User: The target is a hydrogenase maturation protease from a Hyphomicrobiaceae bacterium.

Target sequence: MALTRPLVIGIGNPLAGDDAAGRLVARQLAARTVEFDVAEADGEATRLMSLLGGRKRVVIVDACRSGAPVGTVLKFEAHERPLPVDLSTLSSHGVGLAEAIEFARMLGGLPQHCTVYAIEGACFDLGQMVSQPVLASVDSLAALLREEFVVGLTPDAAC

Starting minibinder: NLKGFSLMDPDNFKEFQKILKKGDFKEFRKDFKKQIDKAEEKVKESDELSDKEKKYYLKILKRLKKQINSSDFKDIYEKLKKQQ

Predicted complex (target, then binder):
């Protein structure tokens, strides 16, 4: 299939409070568009390695816990440099994600654009609801990504 | 900010793609192990990485080295080959 379409990967445990944030972004995007592909993952490295393969542009959304205000969205360009060590200690999925990214980089198959967004969460316990600030950031980020993929097609979309 | 540290030599990318397309898993695994060994030396010898960054990247490389001997690695290889 055509792998020029962006892929958005939402990472998290949907049953664990704000850890659902990445999955919620992915689900909002899946509901409304055909300009990109959407996948969900639990953060395990082998699944992520498989998803990265064959793509030019991938966006990954995860949650973190760094002490920043809840709902803060951090952005990292993994194609420019390895993910910072701080992300691996601040996200329960950070080591698996870093493993998948470096695997893809070593094979020369890391997408030309690989962006990681991390949404600061407050509560990550099983059975917790997603907090209001995180839901707001999920909505804002989904809207941002929707706009970027539709508007940002200009280099490859001669129209 | 231009911190352009990379674990991978670009010339090795073309070699990996060639081996992946050939469909020889044993050769693929051998080359991947060599790339991990090269990356480990690069991290250890770096003057640009902090001790914290070195520890982190060596941890990631150790996990990848462990992966090459797992049945999951062959499954990943087969999936990547199909996506070509």
């Amino acid at each position: 299939m055509a792998l020029t379409r962006p892929l958005v990967i939402g990472i998290g445990n949907p049953l664990a409070g704000d850890d659902a944030a990445g999955r919620l972004v992915a689900r909002q995007l899946a509901a409304r568009t055909v300009e990109f592909d959407v996948a969900e993952a639990d953060g395990e490295a082998t699944r992520l390695m498989s998803l990265l393969g064959g793509r030019k542009r991938v966006v990954i959304v995860d949650a973190c816990r760094s002490g920043a205000p809840v709902g803060t969205v951090l952005k990292f360009e993994a194609h420019e440099r390895p993910l910072p060590v701080d992300l691996s200690t601040l996200s329960s999925h950070g080591v698996g994600l870093a493993e998948a990214i470096e695997f893809a980089r070593m094979l020369g198959g890391l997408p030309q654009h690989c962006t990681v967004y991390a949404i600061e969460g407050a509560c990550f316990d099983l059975g917790q609801m997603v907090s209001q600030p995180v839901l707001a950031s999920v909505d804002s980020l989904a809207a941002l990504l929707r706009e970027e993929f539709v508007v940002g097609l200009t280099p490859d979309a001669a129209c | 900010n231009l911190k352009g540290f990379s674990l991978m030599d670009p010339d090795n990318f073309k070699e990996f793609q060639k081996i992946l397309k050939k469909g020889d898993f044993k050769e693929f695994r051998k080359d991947f192990k060599k790339q991990i060994d090269k990356a480990e030396e690069k991290v250890k010898e770096s003057d640009e990485l902090s001790d914290k960054e070195k520890k982190y990247y060596l941890k990631i490389l150790k996990r990848l080295k462990k992966q090459i001997n797992s049945s999951d690695f062959k499954d990943i290889y087969e999936k990547l080959k199909k996506q070509q």

Model: All structures and binding changes discussed here are computed predictions, not laboratory measurements.

User: Binder residue D31, in helix 2, has no lasting contact with the target. Would skipping D31A mean missing a better binder?

Model: Yes, it is predicted to bind better, and it becomes the template, the design that new replacements build on. A31 makes no steady contact either, so the interface doesn't explain the gain. Alanine may simply suit the helix better than aspartate.

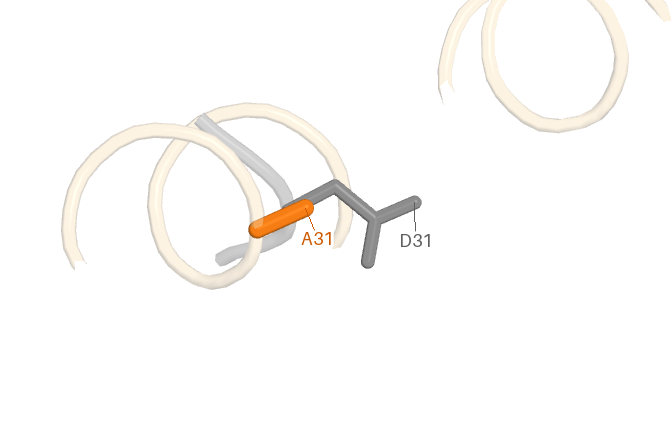
D31A has no target residue near enough to draw; close-ups show old side chains in gray, new ones in orange and target residues in blue. In every panel, a dashed line is a polar contact in that particular model; some don't hold up in repeat predictions, and the text doesn't count them.

User: Does K59N+D72S+Q83N strengthen the hold? K59 grazes target V95, D72 rests on T46 near the like-charged E44, and Q83 brushes M1, G53 and G54.

Model: Yes, predicted binding strengthens, and this is the new template. N59 still grazes target V95, while S72 and N83 lightly touch T46 and G53. Removing a negative charge beside target E44 plausibly relieves repulsion, though no replacement is tested alone.

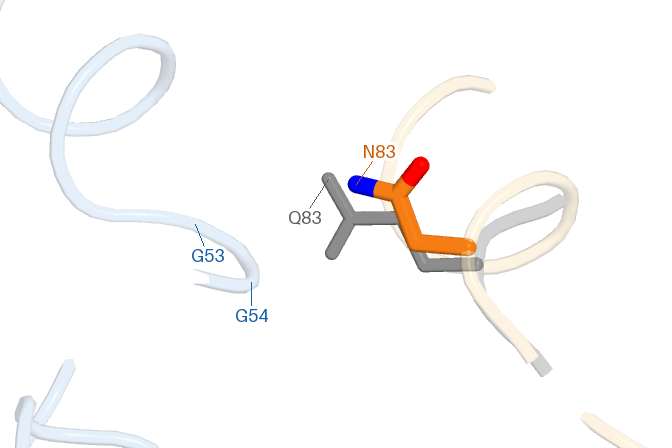
Q83N beside target G53 and G54.

User: How would binding shift with L7H+F32R+Q67I? L7 lies against target E102 and M106, F32 against F103, M106 and L107, and Q67 skims T46, M49 and E99.

Model: It would likely weaken sharply, so the template stays. The variant has no reliable placement on the target, leaving its contacts unknown. Arginine facing a hydrophobic patch is a reasonable suspect, but the other replacements could contribute.

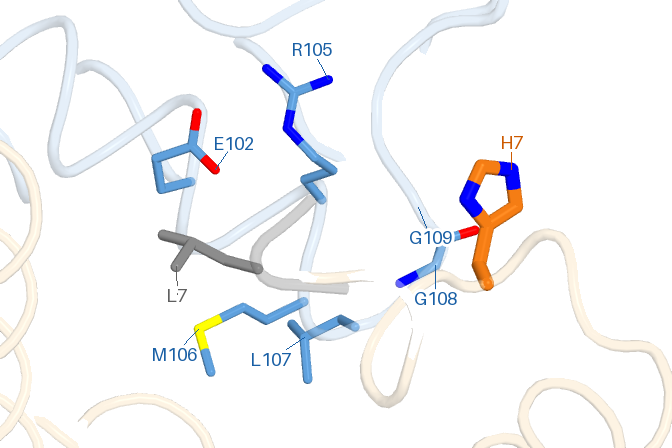
L7H, overlaid on the earlier pose, with target E102 and R105 through G109.

User: I'm tempted to drop F32V+I76A. F32 covers target F103, M106 and L107, and I76, in helix 4, meets T46, M49 and F103. Would I miss anything?

Model: No, drop it; predicted binding falls steeply. The binder again finds no dependable pose. Both replacements shrink side chains around target F103, probably leaving too little nonpolar surface to seat it.

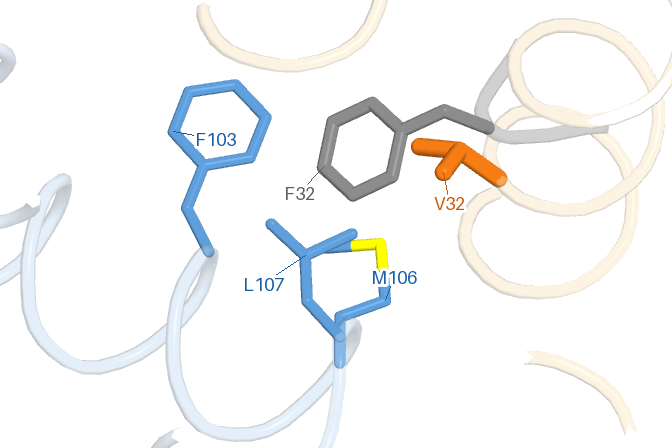
F32V with target F103, M106 and L107.

User: Does F32T+Q67W+F73W tighten binding? F32 sits on that same patch, Q67 skims target T46, M49 and E99, and F73 leans on F103.

Model: No, predicted binding is far weaker. W67 gains packing on target A45, T46, M49 and F103 and a hydrogen bond to T46, and W73 keeps F103. But T32 only grazes L107, and binder I76 and L80 lose F103. The added bulk may displace helix 4 while threonine leaves the patch uncovered.

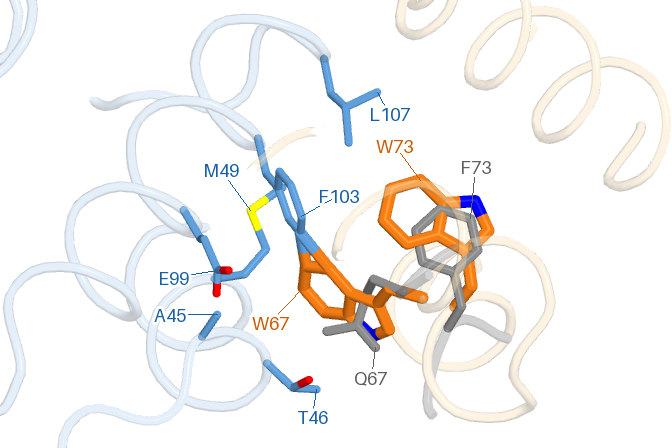
Q67W and F73W with target A45, T46, M49, E99, F103 and L107.

User: What would M8E+N59L+S72L do? M8, in the opening loop, rests on target R105, while N59 and S72 just reach V95 and T46.

Model: Binding would likely weaken. E8 stays against target R105 without forming a salt bridge, and L59 has no steady contact. L72 settles on target T46, but binder I76 loses T46 and L80 loses F103, so the leucine may crowd out useful packing.

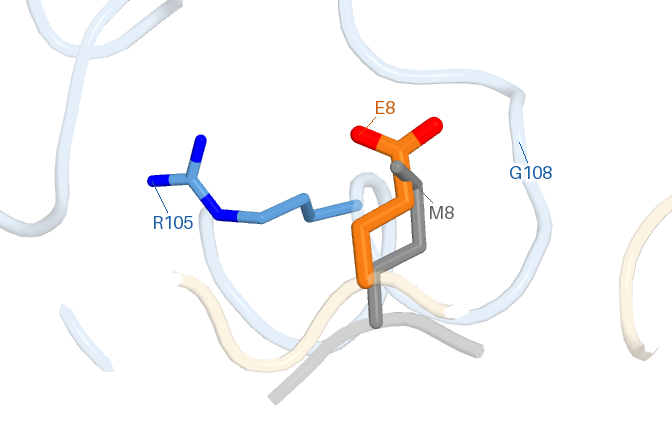
M8E near target R105 and G108.

User: K79, in helix 4, hydrogen-bonds to target S50. Would leaving out K79R cost me a better binder?

Model: No, predicted binding declines. R79 only brushes target S50, and the hydrogen bond is gone. The charge is unchanged, so lysine's reach and geometry probably suit this hydroxyl better.

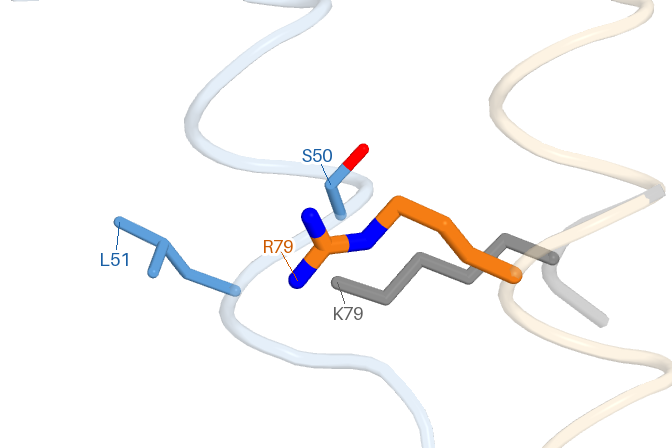
K79R with target S50 and L51.

User: Does M8I+F28L+Y56F improve the grip? M8 contacts target R105, F28 contacts L107, and Y56 lies on V85, S88 and A98, hydrogen-bonding to S88.

Model: No, predicted binding stays roughly where it was, and the template is unchanged. I8 shifts to target M106, L28 hardly reaches L107, and F56 gives up the hydrogen bond but adds T89. Binder Y57 gains target V85, and Q67 gains M49 and F103. Gains and losses may cancel.

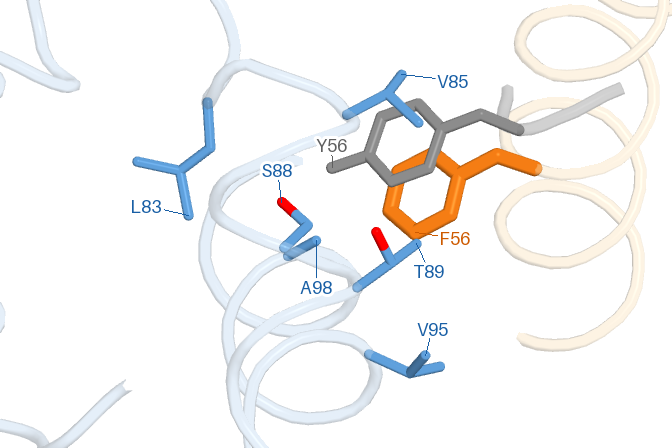
Y56F among target L83, V85, S88, T89, V95 and A98.

User: How would binding respond to Q67K+S70A+N83Q? Q67 skims target T46, M49 and E99, S70 has no steady partner, and N83 grazes G53.

Model: It would probably weaken. K67 forms a salt bridge with target E44 and rests on M49, A70 has no steady partner, and Q83 brushes M1, G53 and G54. These contacts don't explain the decline, though an exposed salt bridge often gains little over contact with water.

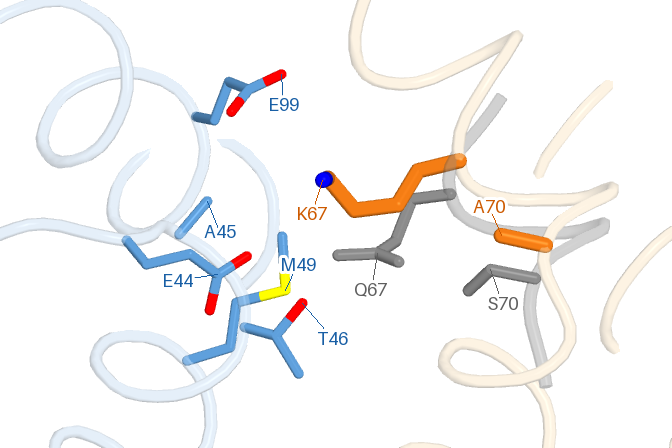
Q67K and S70A with target E44, A45, T46, M49 and E99.

User: L7 touches target E102 and M106, and N83 grazes G53. If I drop L7V+N83H, do I miss a better binder?

Model: No, it is expected to bind less well. V7 keeps target M106 but loses E102, and H83 lies against G54. Valine may be too short to span both partners, although the histidine could also be responsible.

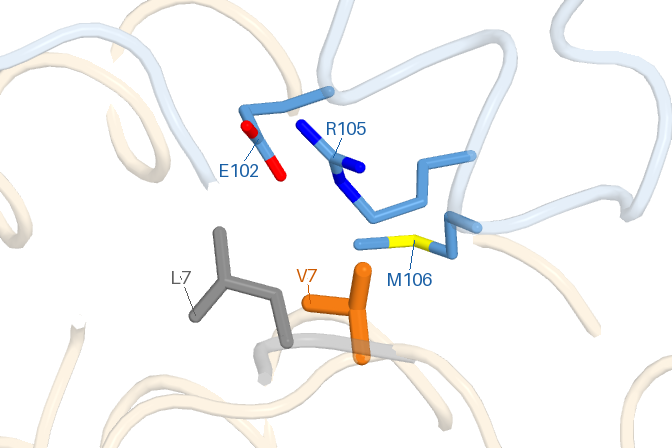
L7V with target E102, R105 and M106.

User: Does F13M+F32S strengthen binding? F13, in helix 1, rests on target G108, and F32 on F103, M106 and L107.

Model: No, predicted binding gets weaker. M13 keeps target G108, but S32 retains only M106. Binder F16 and I36 gain target M106 and L64 gains E102, while I76 loses T46 and L80 loses F103. Every variant lacking F32 fares worse, suggesting that its ring matters, though it is never replaced alone.

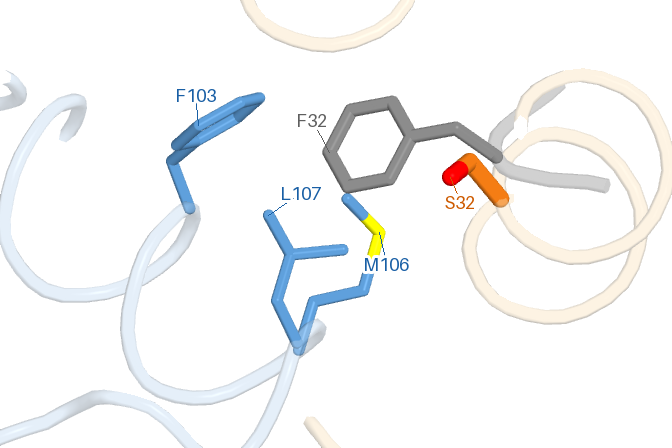
F32S with target F103, M106 and L107.

User: E53, in helix 3, sits against target V85. How would binding shift with E53V?

Model: It would likely weaken. V53 still meets target V85, so the contacts offer no clear cause. Valine's branched side chain is less favorable in a helix, which may outweigh a more hydrophobic pairing.

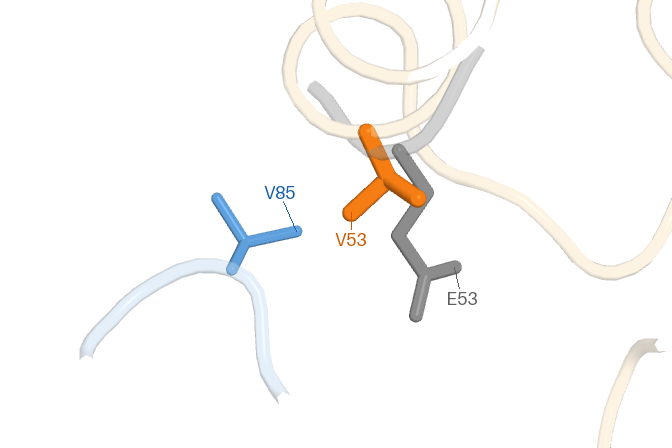
E53V beside target V85.

User: I76 nestles against target T46, M49 and F103. Would passing over I76Y lose me a better binder?

Model: No, predicted binding drops sharply. Y76 keeps target F103 and reaches L107 but abandons T46 and M49. Binder L80 loses target F103, while I36 gains M106. The ring seems too large for isoleucine's niche, and the alanine variant hints that too small is also costly.

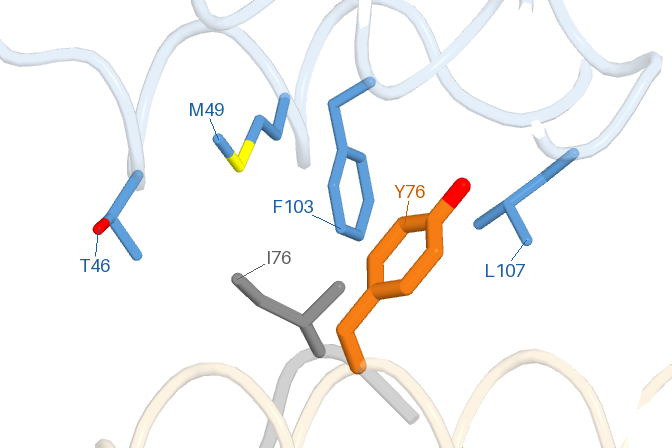
I76Y with target T46, M49, F103 and L107.

User: Does L2M+Q67T help the binder hold on? L2, near the N-terminus, has no steady contact, and Q67 skims target T46, M49 and E99.

Model: Yes, predicted binding strengthens, making this the template. M2 lies along target E80, R81, P82 and R105, and binder K3 forms a backbone-to-backbone hydrogen bond with E80. T67 rests on target M49 and hydrogen-bonds to E99, as suits a residue with both a methyl and a hydroxyl. Either replacement, or both, could supply the gain.

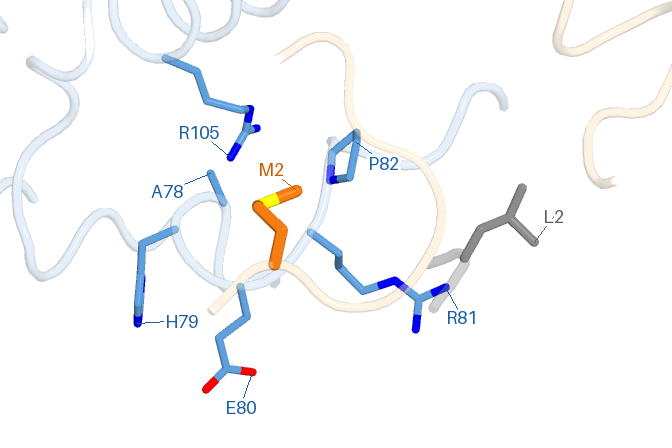
L2M with target A78 through P82 and R105, the old binder overlaid on the new pose.

User: What would K3E+R63H+L64M do to binding? K3 has that backbone bond, R63 contacts target V95 and salt-bridges to E99, and L64 meets E99 and F103.

Model: It would probably weaken it. E3 merely grazes target R81, and binder M2 loses E80, R81 and R105. H63 keeps target V95 and E99 without the salt bridge. M64 adds E102, M106 and a backbone hydrogen bond to E99. A loosened N-terminus may outweigh those additions, but the effects can't be separated.

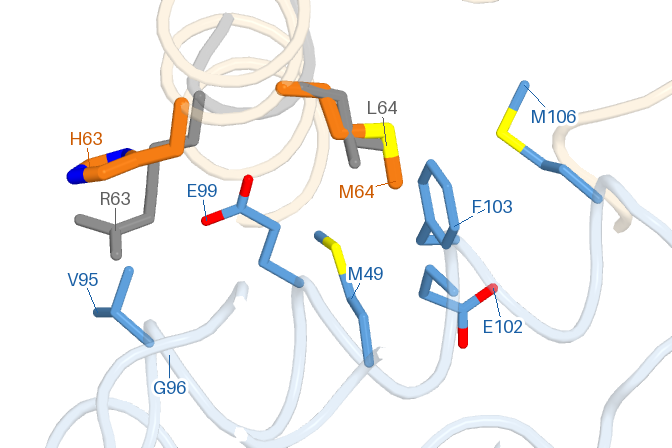
L64M and R63H with target M49, V95, G96, E99, E102, F103 and M106.

User: F13 rests on target G108, F16 on L107, and R63 on V95 and its salt-bridge partner E99. Would dropping F13Q+F16L+R63H mean missing a better binder?

Model: Yes, keep it as the template; it is predicted to bind better. Q13 hydrogen-bonds to the backbone of target R105 and M106 and lies against L107 and G108. L16 keeps target L107, and binder Q17 bonds to that residue's backbone. Glutamine plausibly satisfies exposed carbonyls at the end of the target helix, which phenylalanine cannot. H63 keeps its packing, so the salt bridge appears dispensable here.

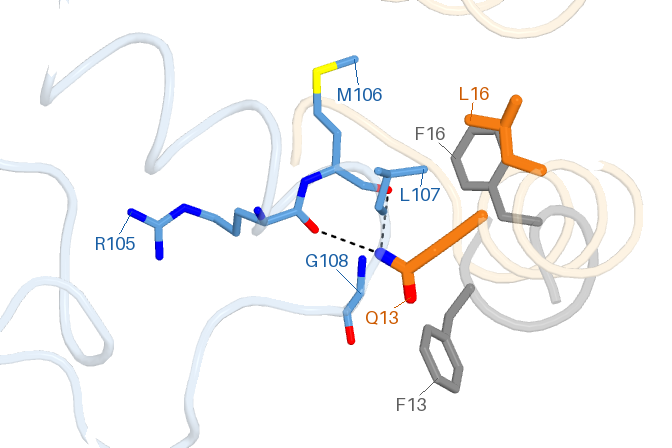
F13Q and F16L with target R105 through G108.

User: Does M8L+L61I+L64M strengthen the hold? M8 now touches target M106, L61 has no steady contact, and L64 meets E99 and F103.

Model: No, predicted binding gets weaker. L8 moves to target R105, and I61 still has no steady contact. M64 trades target E99 for E102 and M106, while binder L80 loses F103. Both variants carrying M64 decline, which tentatively favors leucine's more compact shape.

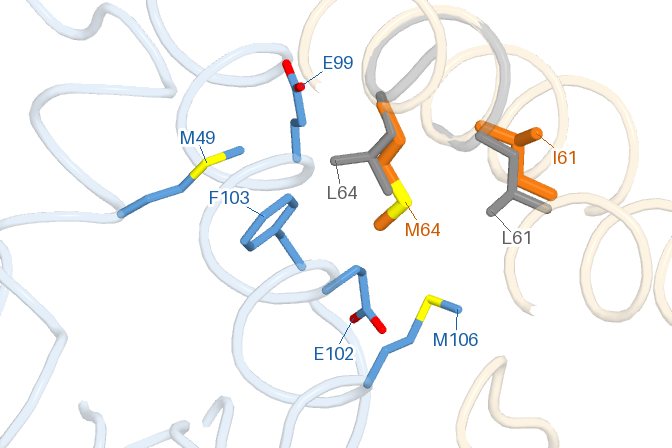
L64M and L61I with target M49, E99, E102, F103 and M106.

User: I60, in helix 3, lies against target A98 and E102. How would binding shift with I60N?

Model: It would likely weaken greatly. N60 only skims target V95, A98 and E99. Although binder L64 gains a backbone hydrogen bond to target E99, M2 loses P82 and Q13 loses its packing on L107 and G108. Isoleucine probably provides a nonpolar anchor that steadies distant contacts too.

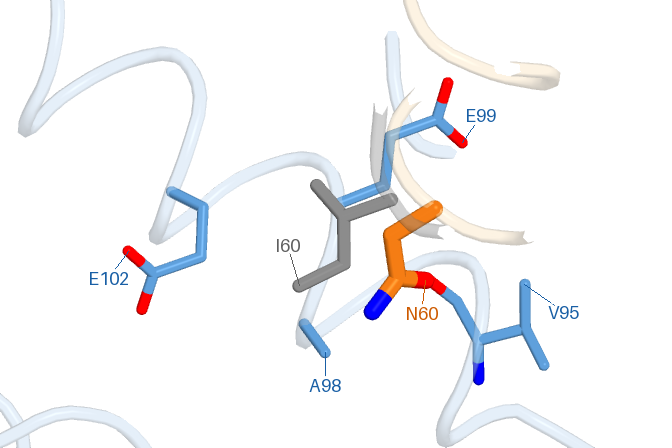
I60N with target V95, A98, E99 and E102.

User: Which design comes out best overall?

Model: The one carrying L2M+F13Q+F16L+D31A+K59N+R63H+Q67T+D72S+Q83N. It is predicted to bind far better than the start, with a confidently modelled interface.

Final sequence: NMKGFSLMDPDNQKELQKILKKGDFKEFRKAFKKQIDKAEEKVKESDELSDKEKKYYLNILKHLKKTINSSSFKDIYEKLKKNQ

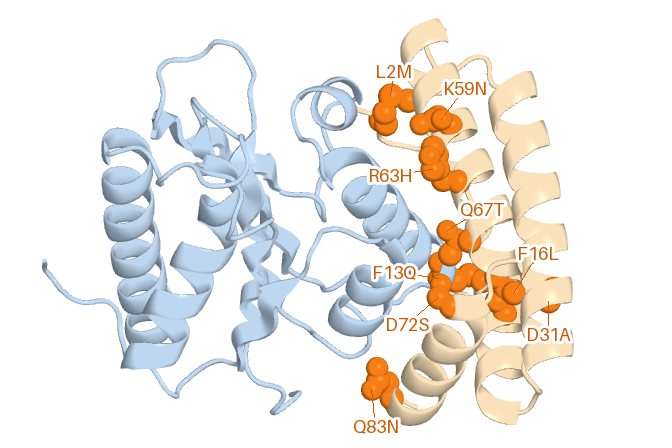
The final complex, with the target pale blue, the binder pale orange and side chains that differ from the start as orange spheres.

User: What does this target want from a binder?

Model: The predictions favor well-fitted hydrophobic coverage of target F103, M106 and L107. Binder F32 spans all three, supported by L64, F73 and L80 on F103, L7 and M8 on M106, and L16 and F28 on L107. Isoleucine suits binder position 60, against target A98 and E102, and position 76, against T46 and M49.

Around that core, they favor polar groups with the right reach: binder Q13 and Q17 for the target backbone from R105 to L107, T67 for E99, and N83 for the backbone of G53. Binder K52 pairs with target D86, Y56 covers V85, and M2 reaches P82. Several of these arrive in combinations or are never varied, so their individual worth is uncertain.

The predictions argue against small or polar residues at binder position 32, asparagine at 60, tyrosine at 76, valine at 53 and arginine at 79, and more tentatively against a negative charge near target E44. Above all, they discourage adding contacts at the core's expense: every variant that pulls binder L80 off target F103 is predicted to bind worse.